The target is a MazG-like nucleotide pyrophosphohydrolase family protein.

Target sequence: MSVRPPQFQDRHVSSGLNVLEYELMAERADALGRHGTKVEKALEQLRGRAEQGCSPAEREELLDLAADAVWAFFIQREICGLRDQRDIVRRYAIPKEVLARVGIVRRTGS

Starting nanobody, numbered sequentially: EVQLVESGGRLVRTGGSLRLSCAASGLTFSSVRMSWFRQAPGKEREVVADINSSGGYTWHADFVKGRFTISRDNAKNTVYLQMNSLKPEDTAVYYCARDPGGLPGGYDHWGQGTQVTVSS

Here is the predicted structure of the unmutated complex.
């Protein structure tokens, strides 16, 4: 059962607090859209290189990069109050192999 | 300023076909994921289809899968919705929108929409 995010509907958002909430959500939508674009680009890179027969090591790297992008996207979505990730997984066609790597801690220095 | 103008909606009979268009301006169209939404009277807007920025990947909601096809022409800054095998329950105002990261019914920018009416 999916959890729906708060909805902005075409009801009377003409003054006061509702207008402010509306504007804040629009700005968050821009930030989310940028994260979504990074996921799309990482997935296109993964799929394109797979079609051209990339090496196993290169494929693992592309999977990790895609998983990192998806993880950042999921975090940004949670910051915005969006917790139903199944819908976005389907709509963005996130492969199971990528999902299996999301949130796995890799021991890298920061 | 971002502007999205939907067109192509009209009255058609059950089983008919339509192609909707959405002309975009005021944004870098080739860099954004686009979606079609619809809203029937008294109902919430619902996502119908998505297309990624390059047009290489699409998603369609189960209730239109096999009947509707989203596409885009980045040279014309236009997204399309080809609608086949139309049913009365497809009657709605159709809107295109930039996909704001999967916000259902997100209100990034909405035009006036285009009315599709399917009669029996």

All structures and binding effects here are computed, not measured, and may be mistaken.

## Variant 1: P100L

P100L, in the nanobody's CDR3, is predicted to improve binding greatly. Proline and leucine both rest against the target's helical Ala29, but the nanobody shifts position. Leucine may cover this small hydrophobic side chain better, or free the loop from proline's rigidity. This variant becomes the parent.

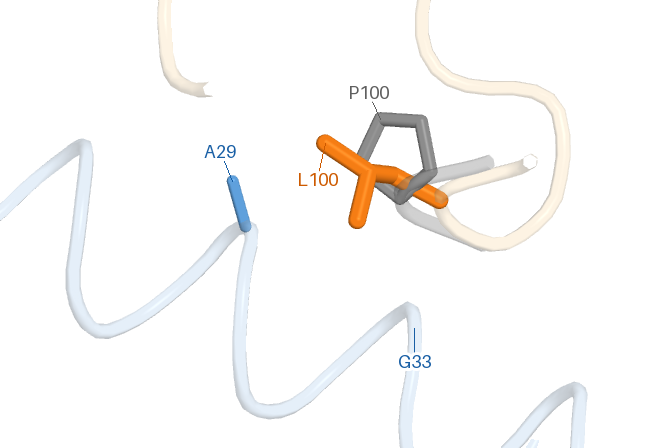
P100L beside target Ala29 and Gly33, with the old side chain gray, the new one orange and the target blue. In every panel, a dashed line is a polar contact in that particular model; a bond that most other predictions lack is treated as absent in the text.

## Variant 2: D99N

With D99N in CDR3, the nanobody is predicted to bind far worse. The parent's Asp99 forms a salt bridge with target Arg91 and a hydrogen bond with target Tyr92. Asparagine is similar in shape but yields no reliable binding mode, suggesting that the negative charge matters.

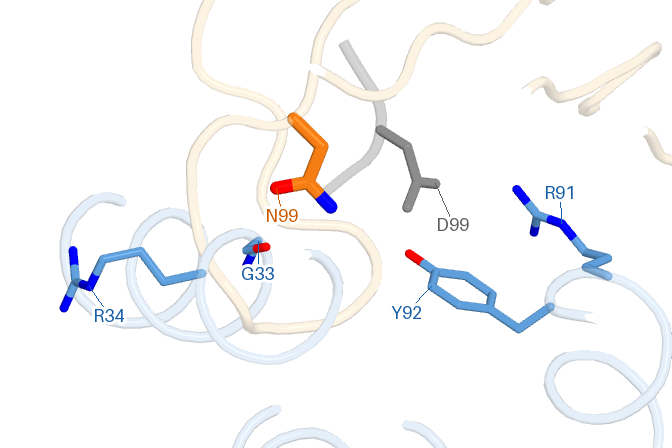
D99N overlaid on the parent's pose, near target Arg34, Arg91 and Tyr92.

## Variant 3: R33I

The CDR1 mutation R33I is far inferior by the score. The parent's Arg33 donates a hydrogen bond to the backbone of target Arg91 and lies against the adjacent Tyr92. Isoleucine's short, nonpolar side chain cannot make that bond, which may be why the complex becomes uncertain.

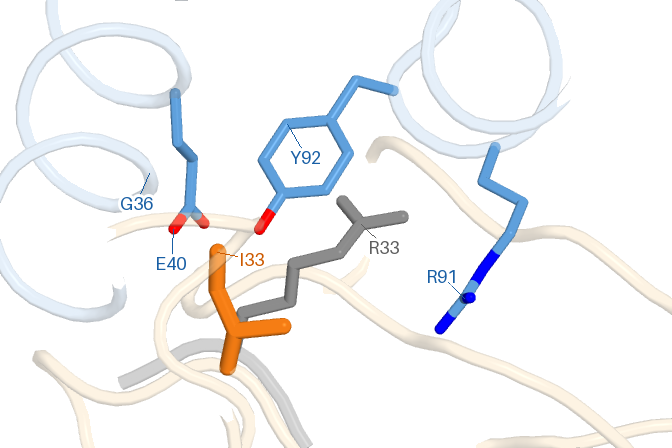
R33I overlaid on the parent's pose, near target Glu40, Arg91 and Tyr92.

## Variant 4: S31G and G102S

Together, S31G in CDR1 and G102S in CDR3 are predicted to impair binding severely. The parent's Ser31 grazes target Thr37, while its Gly102 brushes target Arg77, Leu82, Ile88, Arg91 and Tyr92. The variant cannot be placed reliably. Serine may crowd position 102, though neither mutation is tested alone.

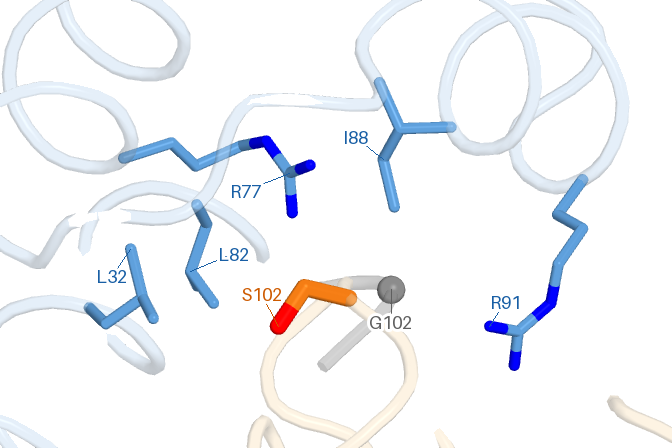
G102S among target Leu32, Arg77, Leu82, Ile88 and Arg91.

## Variant 5: R33M

The R33M variant is predicted to bind much worse than the parent. Methionine is long and flexible like arginine, but lacks its charge and cannot replace its hydrogen bond to the target's Arg91 backbone. No dependable pose emerges, so reach alone seems insufficient.

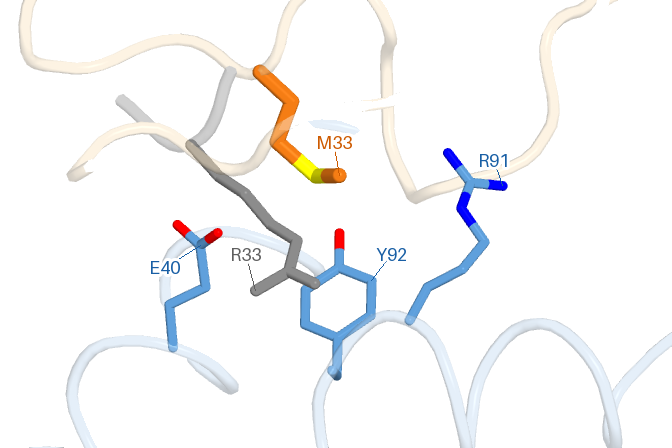
R33M beside target Glu40, Arg91 and Tyr92.

## Variant 6: S31Y and L100S

Pairing S31Y with L100S gives a far inferior design by the score. The pose moves, yet nanobody residue 31 still skims target Thr37 and residue 100 still meets target Ala29. These contacts do not explain the drop, although polar serine may suit that spot less well than leucine.

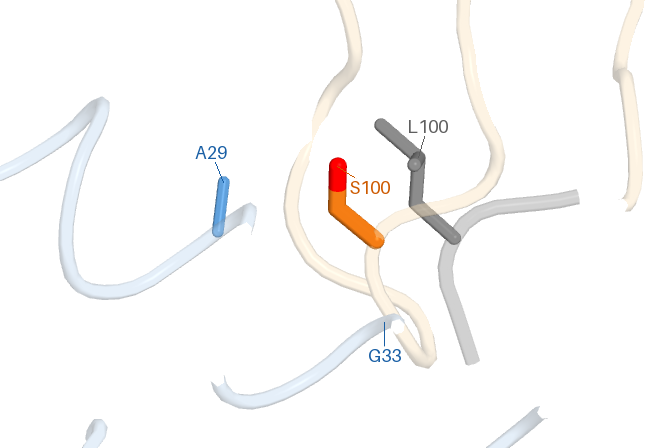
L100S beside target Ala29 and Gly33.

## Variant 7: S35E and W59Q

S35E in CDR1 and W59Q in CDR2 are jointly predicted to impair binding sharply. In the parent, Trp59 lies against target Arg91, which Ser35 only just reaches. The variant has no convincing pose, perhaps because glutamine lacks tryptophan's broad face or because glutamate fits poorly.

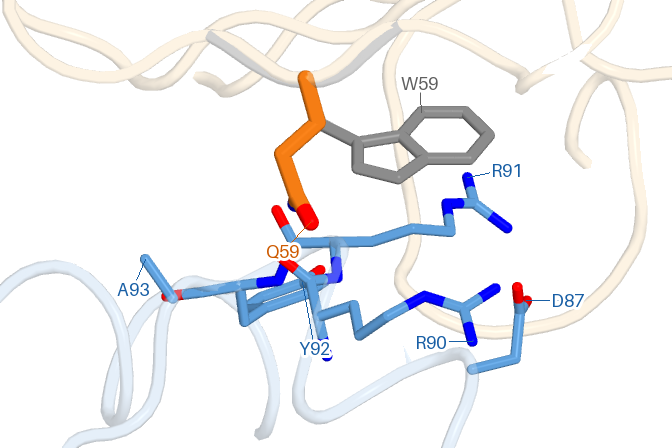
W59Q overlaid on the parent's pose, near target Arg90, Arg91 and Tyr92.

## Variant 8: R33Y and G106W

A variant carrying R33Y and the CDR3 mutation G106W is predicted to bind far worse. Its placement is uncertain. Tyrosine may not reproduce arginine's bond to the target backbone, and tryptophan adds bulk where glycine lightly touches target Tyr22. Either could be responsible.

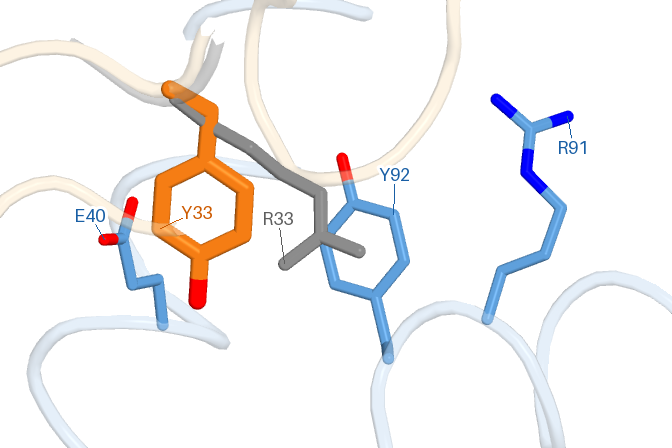
R33Y overlaid on the parent's pose, near target Glu40, Arg91 and Tyr92.

## Variant 9: S31R and D50G

By the score, S31R combined with D50G in CDR2 is greatly inferior. No reliable complex results. The parent's Ser31 has only a marginal contact, whereas its Asp50 forms a salt bridge with target Arg91, making the missing carboxylate the likelier cause.

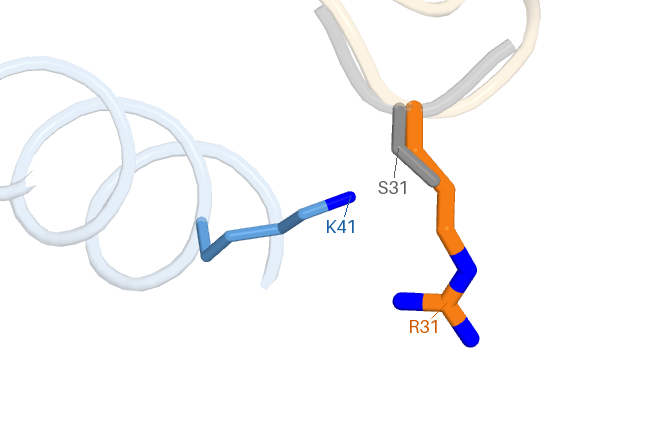
S31R overlaid on the parent's pose, near target Lys41.

## Variant 10: R33I and G106I

Combining R33I with G106I is predicted to impair binding heavily. The pose is again unresolved. R33I is already very costly alone, and isoleucine at position 106, near target Tyr22 in the parent, does not rescue it.

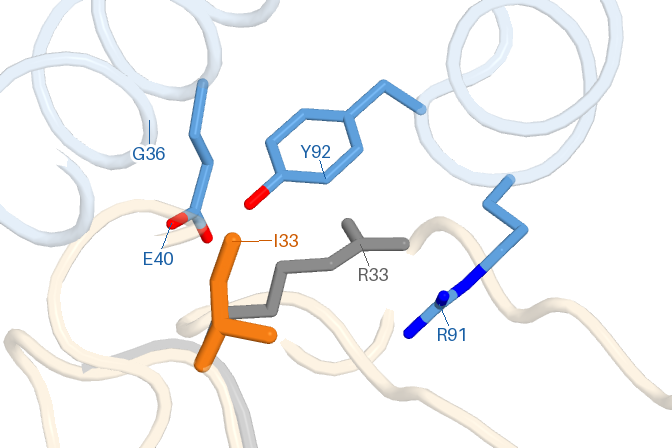
R33I overlaid on the parent's pose, with target Gly36, Glu40, Arg91 and Tyr92.

## Variant 11: Y107F and D108T

The CDR3 pair Y107F and D108T is predicted to improve binding. The parent's Tyr107 contacts target Tyr22 and Met25; in a shifted pose, Phe107 also reaches target Ala26 and Ala29. Losing the hydroxyl plausibly lets the ring settle along this hydrophobic helix face. Nanobody residue 108 makes no lasting contact in either form, but removing its charge could contribute. Both mutations enter the parent.

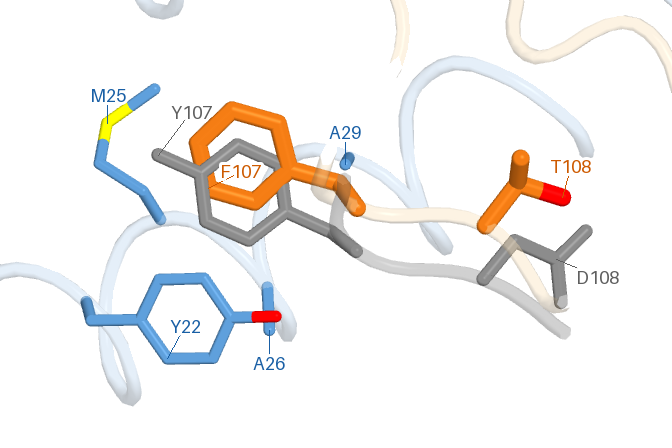
Y107F and D108T with target Tyr22, Met25, Ala26 and Ala29.

## Variant 12: D50I

Against the updated parent, D50I is far inferior by the score. Isoleucine cannot keep aspartate's salt bridge to target Arg91, and the nanobody finds no clear pose. Together with D99N, this suggests that the target arginine needs both acidic partners.

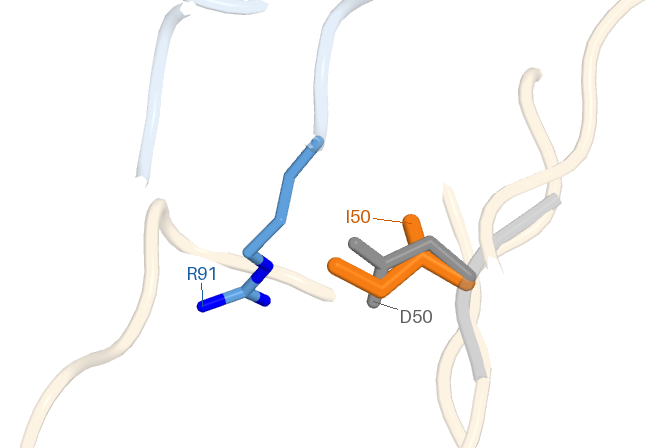
D50I overlaid on the parent's pose, beside target Arg91.

## Variant 13: R33E and D99R

With the charge reversals R33E and D99R, the nanobody is predicted to bind much worse. Both original residues engage target Arg91 and Tyr92, and no trustworthy arrangement replaces theirs. Net charge is preserved, but the swap would put like charges near target Glu40 and Arg91, probably causing repulsion.

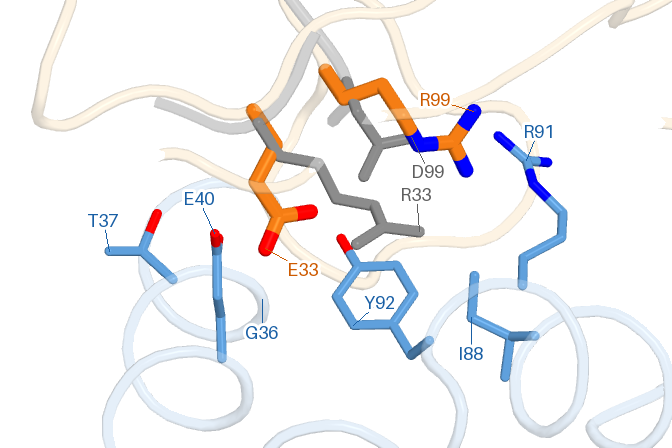
R33E and D99R overlaid on the parent's pose, near target Glu40, Arg91 and Tyr92.

## Variant 14: N52S and G106A

N52S in CDR2, together with G106A, is superior by the score. The parent's Asn52 rests on target Glu40 and hydrogen-bonds to target Glu44, whereas Ser52 only brushes them. The nanobody's Ala106 loses glycine's faint contact with target Tyr22. These thinner contacts leave the gain unexplained. Both mutations are carried forward.

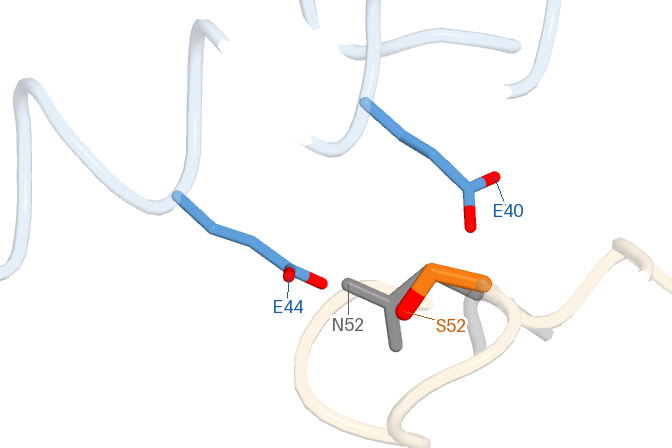
N52S beside target Glu40 and Glu44.

## Variant 15: Y57L and L100G

Introducing Y57L in CDR2 alongside L100G is predicted to impair binding greatly. The nanobody's Leu57 retains tyrosine's contact with target Ala93, but its Gly100 merely grazes target Ala29, Leu32 and Gly33. Its Phe107 also loses target Ala26, although its Leu103 gains target Leu32. Reduced packing at position 100 is a plausible cause, though Y57L may share the blame.

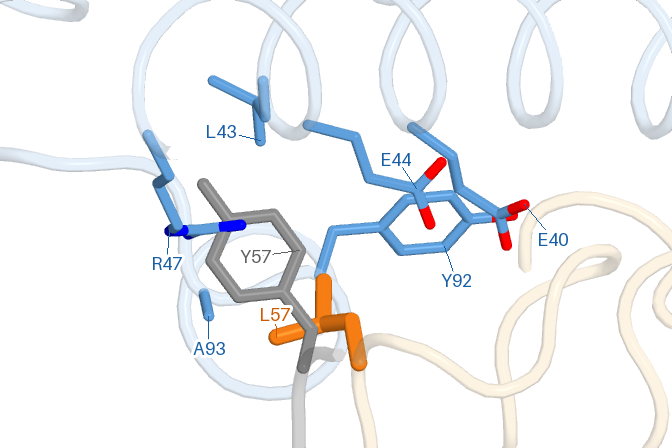
Y57L near target Glu44, Arg47, Tyr92 and Ala93.

## Variant 16: F107P

The F107P variant is predicted to bind worse. The parent's phenylalanine spans target Tyr22, Met25, Ala26 and Ala29, while proline holds no stable contact. The penalty is smaller than for the changes at nanobody Asp50 or Asp99, suggesting that this patch plays a supporting role.

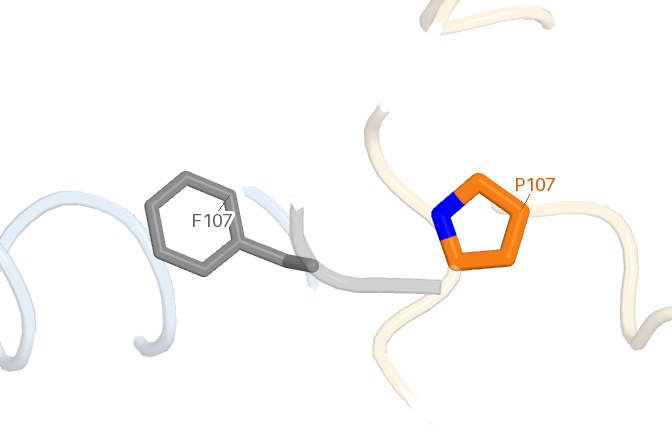
F107P with the parent overlaid on the new pose and no target residue close enough to draw.

## Variant 17: G102R

G102R leaves the design far inferior by the score. The parent's glycine sits lightly among target Arg77, Leu82, Ile88 and Arg91, while arginine brushes only Leu82. The pose shifts, and nanobody Asp99 loses its hydrogen bond to target Tyr92. A large cation probably fits badly near the target's arginines, and limited room would also be consistent with the variant containing G102S.

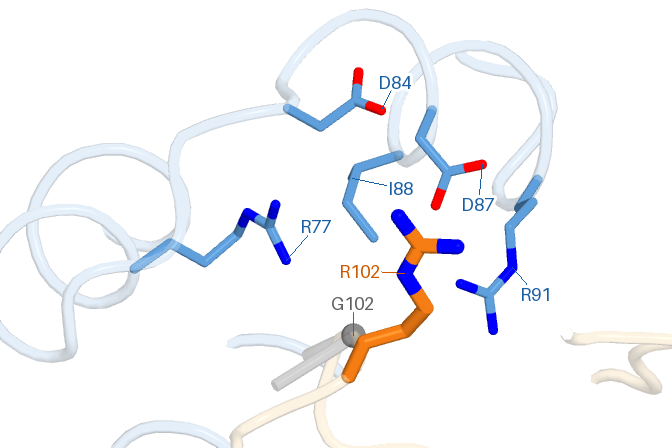
G102R near target Arg77, Asp84, Asp87, Ile88 and Arg91.

## The resulting design and what the target favors

The best design is variant 14, which carries N52S, P100L, G106A, Y107F and D108T. It is predicted to bind far better than the starting nanobody, and its interface is modelled with confidence.

Final sequence: EVQLVESGGRLVRTGGSLRLSCAASGLTFSSVRMSWFRQAPGKEREVVADISSSGGYTWHADFVKGRFTISRDNAKNTVYLQMNSLKPEDTAVYYCARDLGGLPGAFTHWGQGTQVTVSS

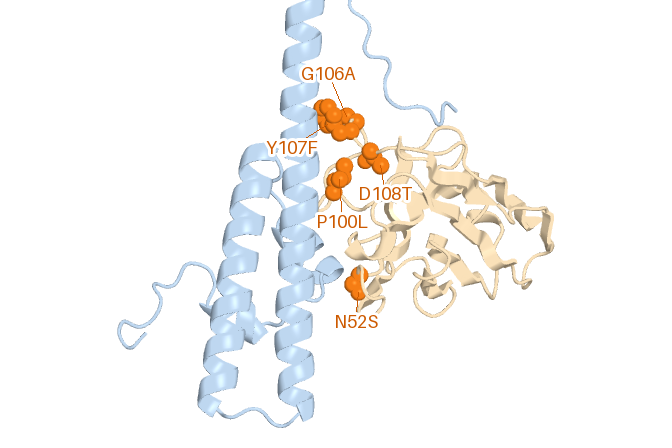
The final complex, with the target pale blue, the nanobody pale orange and side chains that differ from the start as orange spheres.

The predictions favor a binder built around target Arg91 and Tyr92. Aspartates at nanobody positions 50 and 99 pair with that arginine, while the nanobody's Val47 and Trp59 pack against it. Arginine at position 33 bonds to the same residue's backbone, lies against target Tyr92 and, in the final model, forms a salt bridge with target Glu40.

Along the target helix from Tyr22 to Ala29, the predictions favor hydrophobic side chains: leucine at nanobody position 100 and, with less direct evidence, phenylalanine at 107. Polar contacts left untested complete the interface, with nanobody Ser53, Ser54, Arg98 and the Gly101 backbone engaging target Glu40, Glu44, Asp30 and Arg77, respectively.

For predicted binding, the changes to avoid are removing or reversing the charges at nanobody positions 33, 50 and 99, shrinking the hydrophobic side chains at 100 and 107, and adding bulk at Gly102.